Target, a putative pterin-4-alpha-carbinolamine dehydratase from Cyanobacteriota: MSNSQTSNSQLSEAELKKALGELSGWSIEAGKLHRQYQFKSFVEAFGFMSSLALVAESMGHHPEWFNVYNRVTIDLTTHDAGGITAKDVELARKANQLAK
Starting binder, a nanobody: QVQLVESGGGLVQAGGSLRLSCAASGRTSGIQVMGWFRQAQGKEREFVATIVWSGGITYYTNSVKGRFTISRDDATNTVYLQMNSLKPEDTAIYYCAALQIDFGGGGGGPKESFYWGQGTQVTVSS

In silico complex, binder last:
Amino acid sequence: MSNSQTSNSQLSEAELKKALGELSGWSIEAGKLHRQYQFKSFVEAFGFMSSLALVAESMGHHPEWFNVYNRVTIDLTTHDAGGITAKDVELARKANQLAK
Amino acid sequence: QVQLVESGGGLVQAGGSLRLSCAASGRTSGIQVMGWFRQAQGKEREFVATIVWSGGITYYTNSVKGRFTISRDDATNTVYLQMNSLKPEDTAIYYCAALQIDFGGGGGGPKESFYWGQGTQVTVSS
């Protein structure tokens, strides 16, 4: 299967390993995709979160996250699928794009 | 409620320029970020650019960096997308979007609302 973006099923271990190779700074923590971002200021951290919120809403797929001052911690999973799906990987990719 | 109205789309040759506008009207206090998304035929809607209300920080998708500029007029609650050096792959319906957070003093806590415009077609011919 070459089109994982159309599936809302849990990624295989092989698919997930391949995705992680492309997701700088992301790891698996407690069965979820996990990353912490650090910005120069609270305003930049909040701006990042505000922009990612629009992206998440456009995808219909939302992160579990929290913010302390200039740090944003994100965990991604698909509750209906019981694990990590292509939507989680895509949102992680978008977050990296916004953060650079 | 907030209404978003886009304008400025049209047909343009590759290498040309267009300027999109999105005017926000209604109860606009609490808007945190506004931005542009686009959807080409047969593709998922993709992020193009956002501008954060406080401080004016901007974000762009990689394929438009250096060619597109998002800006904002505080007085009119209008955001603009200046699109230069247009390519056929920029052809899409462009949608304005906004996130509003109401921190109201009622007992309900903060309320997030998302708004989308109706879209404006941009067609770039070779």

Residues are numbered sequentially along each chain as shown, so the nanobody numbers follow no antibody scheme. Every structure and outcome described here was computed, and nothing was measured.

The modelled site on the target was largely helical and mostly greasy. Phe46, Gly47, Phe48, Ala53, Leu54, Val55 and Leu98 supplied nonpolar surface, Ser50 and Ser51 offered polar groups among them, and Glu44 and Glu57 brought negative charge. The starting nanobody met this surface with all three CDRs and part of its framework. Phe114 lay against Ala53, Leu54 and Glu57, and Leu99 against Ser50 and Leu54. Tyr59 touched Gly47, Ser51 and Leu98 and hydrogen-bonded to the backbone of Phe48. Thr50 hydrogen-bonded to Ser51, while framework residues Phe37, Phe47 and Trp116 covered Leu54, Val55, Ser58 and Leu98.

The first step made one replacement in CDR3, Phe114→Arg. The model said that it would weaken the interface with the target, and by a wide margin, so the starting design remained the incumbent. Phe114 had rested on target residues Ala53, Leu54 and Glu57; with arginine there, the complex could no longer be placed with confidence. A likely reason is that a charged side chain suits the nonpolar Ala53 and Leu54 poorly, even with the acidic Glu57 close by.

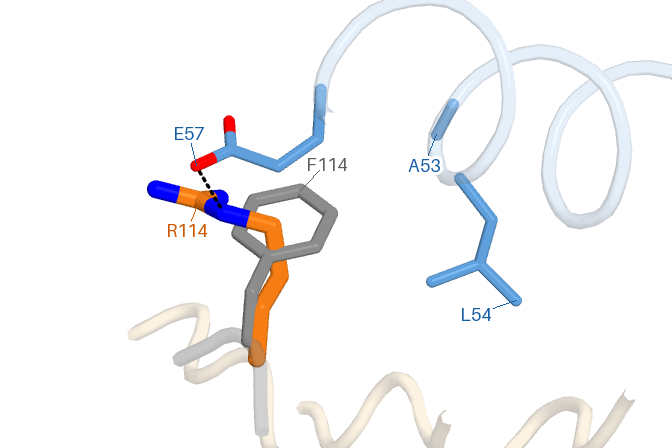
Phe114→Arg in close-up, with the old side chain in gray, the new one in orange, and target residues Ala53, Leu54 and Glu57 in blue. Only one of the repeated predictions is pictured each time, with dashes for its possible hydrogen bonds; the description keeps to bonds found in a majority of the models.

The next step joined four replacements, Val33→Thr/Gly55→Ser/Ile57→Leu/Tyr59→Phe, the first in CDR1 and the rest in CDR2. Should the binder carry them, its affinity for the target was predicted to rise, and all four were carried forward. Thr33 kept Val33's contacts with Ser50 and Leu54 and added a hydrogen bond to Ser50. Ser55 just reached Val43, where Gly55 had touched nothing steadily, and Leu57 met Val43 as well as Glu44. Phe59 gave up the hydrogen bond to Phe48's backbone but lay against Phe48 along with Gly47, Ser51 and Leu98. The gain belonged to the set, and no single member can be credited.

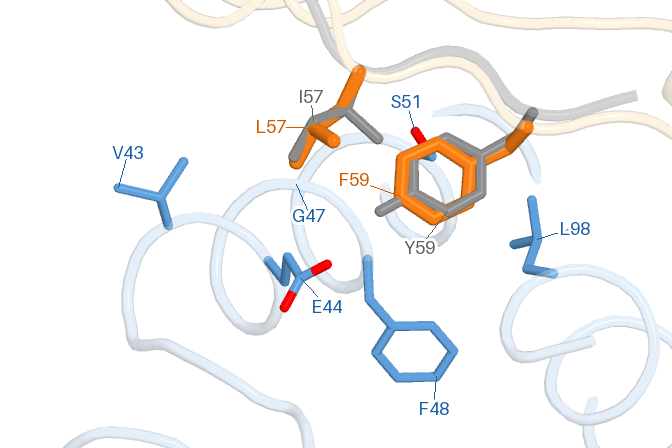
Tyr59→Phe and Ile57→Leu in close-up, with target residues Val43, Glu44, Gly47, Phe48, Ser51 and Leu98.

The third step changed CDR3 in three places, Ala98→Asn/Leu99→Pro/Phe114→Trp. Predicted status: affinity much diminished versus the incumbent, which stood. Ala98 had made only a slight contact with Leu54, Leu99 had covered Ser50 and Leu54, and Phe114 had held its place by Ala53, Leu54 and Glu57. No reliable pose emerged for the variant. Proline's rigidity may have disturbed the loop, but the three replacements were never separated.

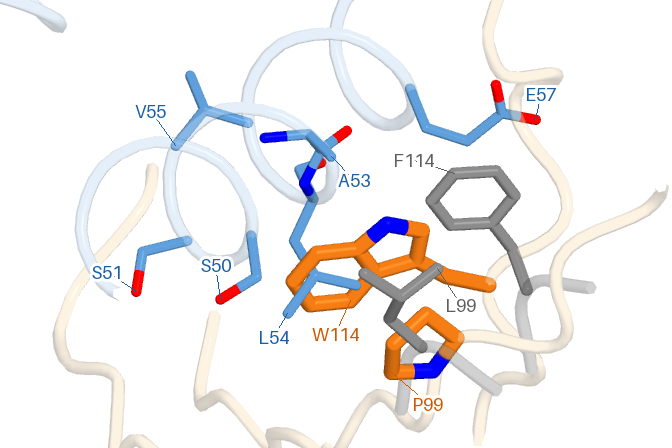
Phe114→Trp and Leu99→Pro laid onto the earlier design's pose, with target residues Ser50, Ser51, Ala53, Leu54, Val55 and Glu57.

Phe114→Tyr was then tried alone. The model suggested that it did not appreciably affect recognition of the target, and the incumbent kept Phe114. Tyrosine met the same three residues, Ala53, Leu54 and Glu57, while a hydrogen bond elsewhere, from the binder's Thr61 to Gln97, disappeared. Tyrosine probably served because it preserves the aromatic ring.

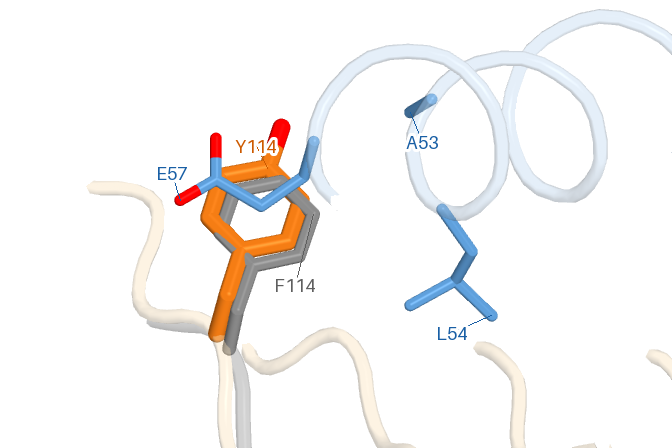
Phe114→Tyr in close-up, with target residues Ala53, Leu54 and Glu57.

The following step combined Ser55→Gly/Phe59→Trp/Phe114→Tyr. The model said that this set would weaken the interface with the target, and it was set aside. Gly55 lost the faint touch on Val43. Trp59 kept Gly47, Phe48 and Leu98 and gained a hydrogen bond to Leu98's backbone, but no longer met Ser51. Tyr114 held its usual contacts, and the Thr61 bond to Gln97 was again missing. Since Phe114→Tyr alone had been nearly neutral, the loss more likely came from the CDR2 changes, perhaps from tryptophan's extra bulk.

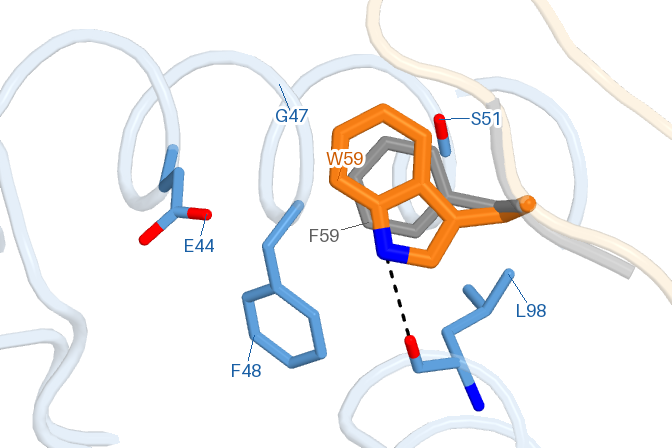
Phe59→Trp in close-up, with target residues Glu44, Gly47, Phe48, Ser51 and Leu98.

Next came Val52→Leu/Ser55→Gly/Phe59→Leu/Ile101→Thr. Should the binder carry these four, its affinity for the target was expected to fall, and the incumbent was unchanged. Leu52 moved from Gly47 to Phe46, Gly55 lost its light contact with Val43, and Leu59 only grazed the four residues that Phe59 had covered firmly. Position 101 had no steady contact before or after, and the Thr61 bond to Gln97 was lost. The weaker cover at position 59 may reflect leucine's lack of an aromatic ring, though the set does not isolate it.

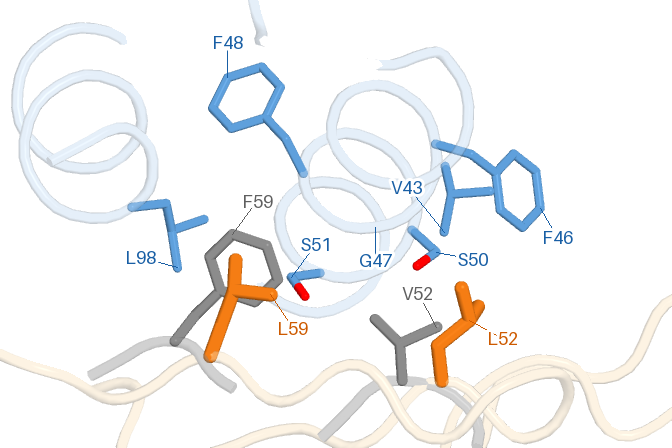
Phe59→Leu and Val52→Leu in close-up, with target residues Val43, Phe46, Gly47, Phe48, Ser50, Ser51 and Leu98.

A single replacement in CDR1 followed, Gln32→Tyr. Predicted status: affinity improved over the incumbent, so Tyr32 was carried forward. Gln32 had made only a glancing contact with Phe46, whereas Tyr32 lay firmly against Phe46 and Ser50. Ile101 in CDR3, itself unaltered, now met Phe46 too. An aromatic side chain plausibly suits the exposed ring of Phe46 better than glutamine's polar amide.

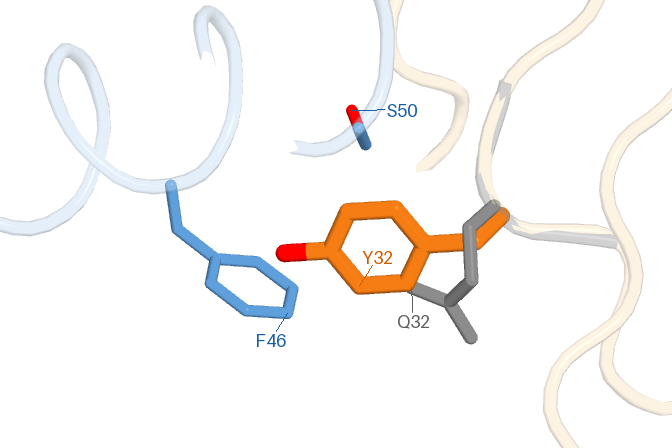
Gln32→Tyr in close-up, with target residues Phe46 and Ser50.

The next step tested that neighbor with Ile101→Val. The model suggested that it hindered recognition of the target, and Ile101 stayed. The contact with Phe46 was gone, and valine touched nothing steadily. Being smaller than isoleucine, it may simply have offered too little side chain.

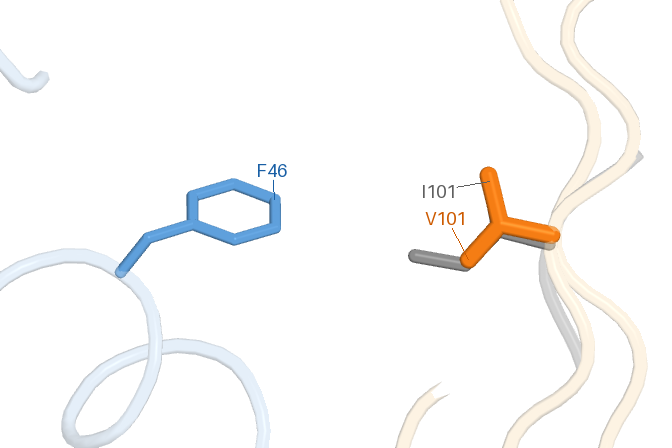
Ile101→Val in close-up, with target residue Phe46.

In CDR2, Ser55→Asp was tried alone. The model said that it would weaken the interface with the target, and Ser55 was retained. Both side chains only brushed Val43, so the contacts do not account for the loss. One possibility is that a negative charge is unwelcome beside a nonpolar valine.

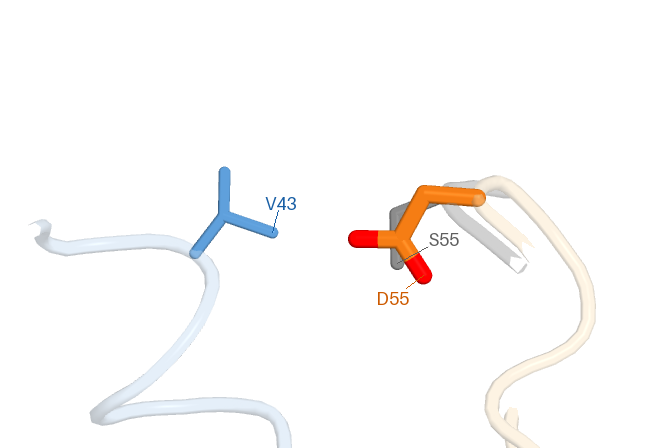
Ser55→Asp in close-up, with target residue Val43.

Three replacements then came together, Thr50→Val/Val52→Arg/Phe114→Met. Should the binder carry them, its affinity for the target was predicted to fall steeply, and none was kept. At stake were Thr50's hydrogen bond to Ser51, Val52's contact with Gly47 and Phe114's place against Ala53, Leu54 and Glu57. The variant's pose was too uncertain to show what replaced them. Valine cannot make a side-chain hydrogen bond, which may have contributed, but the shares cannot be divided.

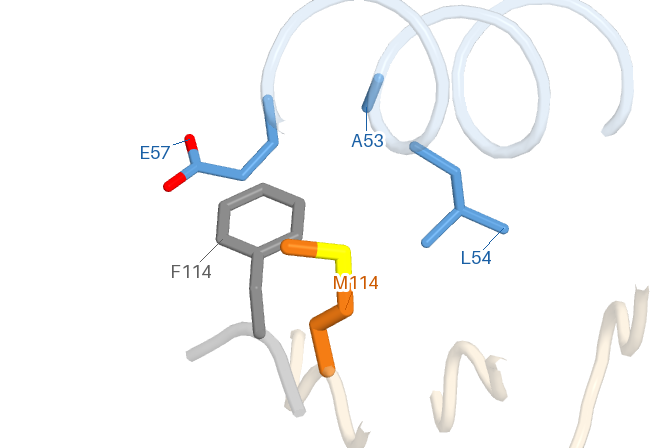
Phe114→Met in close-up, with target residues Ala53, Leu54 and Glu57.

Another step spanned CDR1 and CDR3 with Tyr32→Thr/Thr33→Ser/Ala98→Val/Phe114→Gln. Predicted status: affinity far below the incumbent's, which held its place. The replacements touched Tyr32's contacts with Phe46 and Ser50, Thr33's with Ser50 and Leu54, Ala98's slight one with Leu54, and Phe114's patch. The model again gave no dependable arrangement. Two aromatic side chains were lost at once, a plausible but unproven cause.

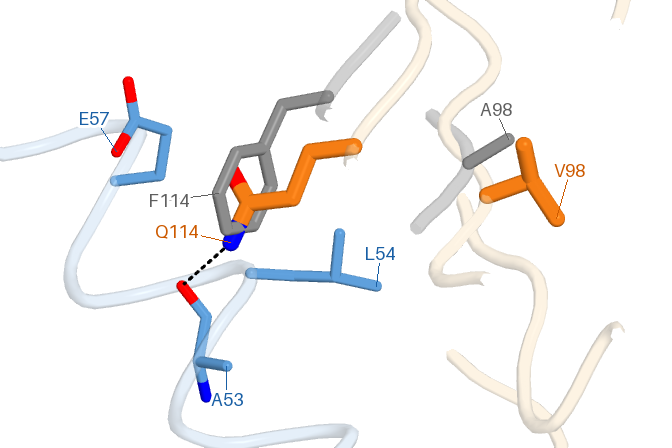
Phe114→Gln and Ala98→Val in close-up, with target residues Ala53, Leu54 and Glu57.

Tyr32→Asn tested the CDR1 position by itself. The model suggested that it hindered recognition of the target, and Tyr32 remained. Asn32 only skimmed Phe46 and Ser50, and Ile101 lost its contact with Phe46. A small polar side chain probably covers Phe46 less well than an aromatic one.

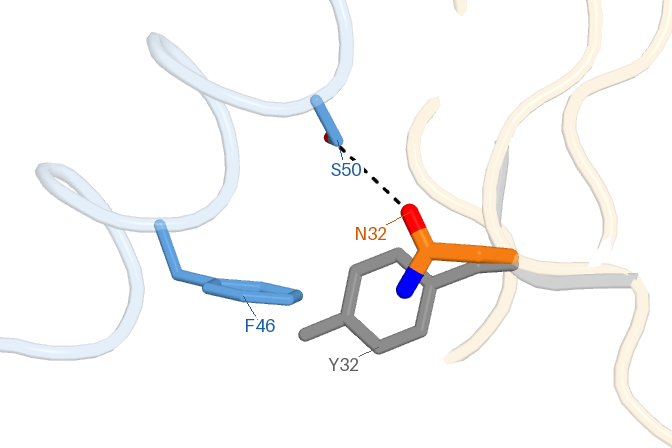
Tyr32→Asn in close-up, with target residues Phe46 and Ser50.

Leu57→Phe was the next single replacement, in CDR2. The model said that it would weaken the interface with the target, so Leu57 stayed. Phenylalanine met the same residues, Val43 and Glu44, and the contacts therefore leave the loss unexplained. The larger ring may have fitted less comfortably.

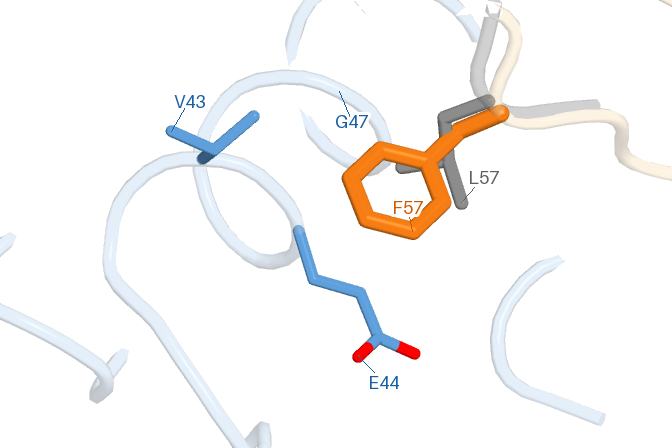
Leu57→Phe in close-up, with target residues Val43, Glu44 and Gly47.

The next step grouped Thr33→His/Phe59→Gln/Ala98→Tyr/Ile101→Phe. Should the binder carry them, its affinity for the target was expected to drop sharply, and the incumbent stood. Thr33 had bonded to Ser50, Phe59 had covered Gly47, Phe48, Ser51 and Leu98, Ala98 had lightly touched Leu54, and Ile101 had met Phe46. None of this could be traced in the variant, whose pose was unreliable. Polar glutamine in place of Phe59 is one suspect among four.

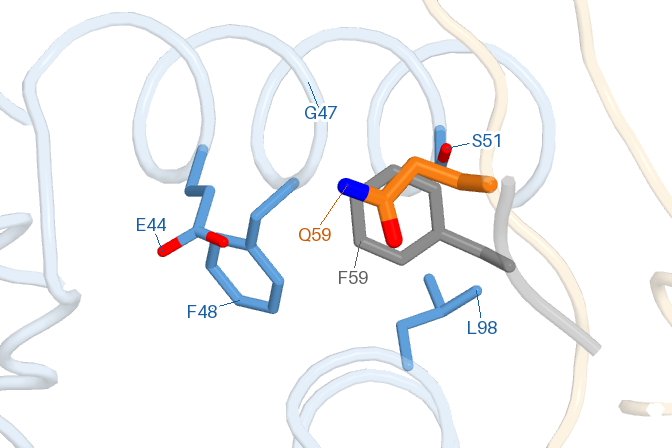
Phe59→Gln in close-up, with target residues Glu44, Gly47, Phe48, Ser51 and Leu98.

Then came Ser55→Tyr/Glu112→Leu/Phe114→Tyr. Predicted status: affinity improved over the incumbent, and all three were carried forward. Tyr55 lay firmly on Val43, which Ser55 had only brushed. Tyr114 kept Ala53, Leu54 and Glu57, and position 112 had no steady target contact before or after. The larger side chain at 55 offers a natural explanation, but the gain was not traced to any one replacement.

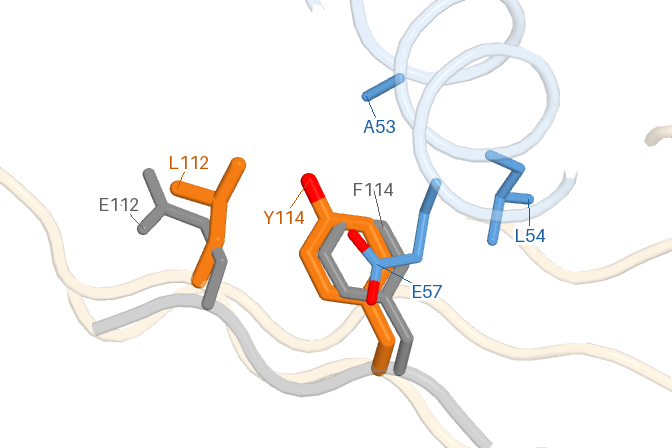
Phe114→Tyr and Glu112→Leu in close-up, with target residues Ala53, Leu54 and Glu57.

The last step tried Thr33→Asp/Phe59→Gln/Ala98→Leu. The model suggested that the set severely hindered recognition of the target, and it was not adopted. It altered the residues meeting Ser50 and Leu54, the Gly47 to Leu98 patch, and the edge of Leu54, and no trustworthy pose resulted. Putting a charge at 33 and a polar amide at 59 may have suited this nonpolar surface badly, though neither was tested alone.

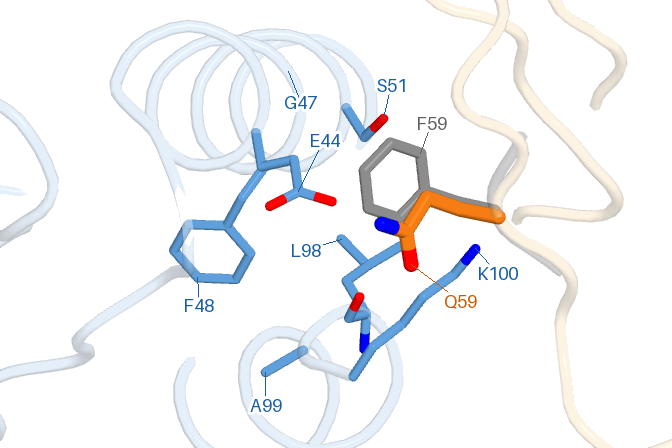
Phe59→Gln in close-up, with target residues Glu44, Gly47, Phe48, Ser51, Leu98, Ala99 and Lys100.

The overall best was therefore the incumbent left by the Ser55→Tyr/Glu112→Leu/Phe114→Tyr step, predicted to bind far better than the starting design: QVQLVESGGGLVQAGGSLRLSCAASGRTSGIYTMGWFRQAQGKEREFVATIVWSYGLTFYTNSVKGRFTISRDDATNTVYLQMNSLKPEDTAIYYCAALQIDFGGGGGGPKLSYYWGQGTQVTVSS

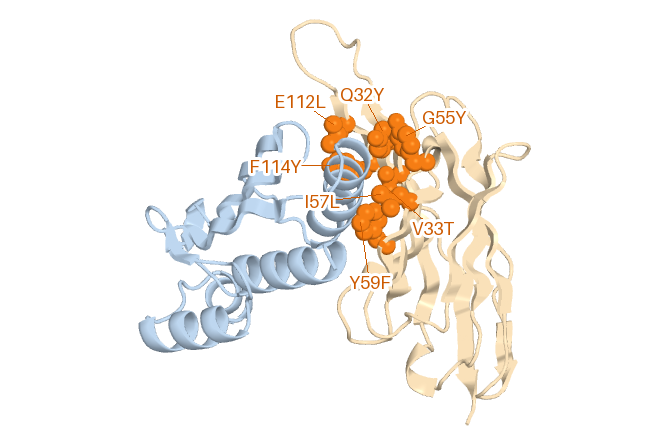
The whole final complex, with the target in pale blue, the binder in pale orange, and the side chains that differ from the start as orange spheres.

For this target, the predictions favor a binder that spreads aromatic and aliphatic side chains over the helical surface and places a few small polar groups at its serines. The clearest evidence concerns position 32, where tyrosine against Phe46 and Ser50 outdid both glutamine and asparagine, and position 101, where isoleucine outdid valine once Tyr32 was present. Position 114 favors an aromatic ring, with phenylalanine and tyrosine nearly interchangeable; arginine alone was strongly disfavored, and tryptophan, methionine and glutamine appeared only in failing groups. Position 59 seems to want phenylalanine over Gly47, Phe48, Ser51 and Leu98, and position 55 a tyrosine on Val43 rather than an aspartate, though both favored residues arrived in company. Leucine at 57 was preferred to phenylalanine. Threonines at 33 and 50, bonded to Ser50 and Ser51, are worth keeping, as are Leu99 and the small Ala98, although their replacements were never tested singly. What the predictions advise against is charge facing the nonpolar patch, and several simultaneous changes to residues that already hold it.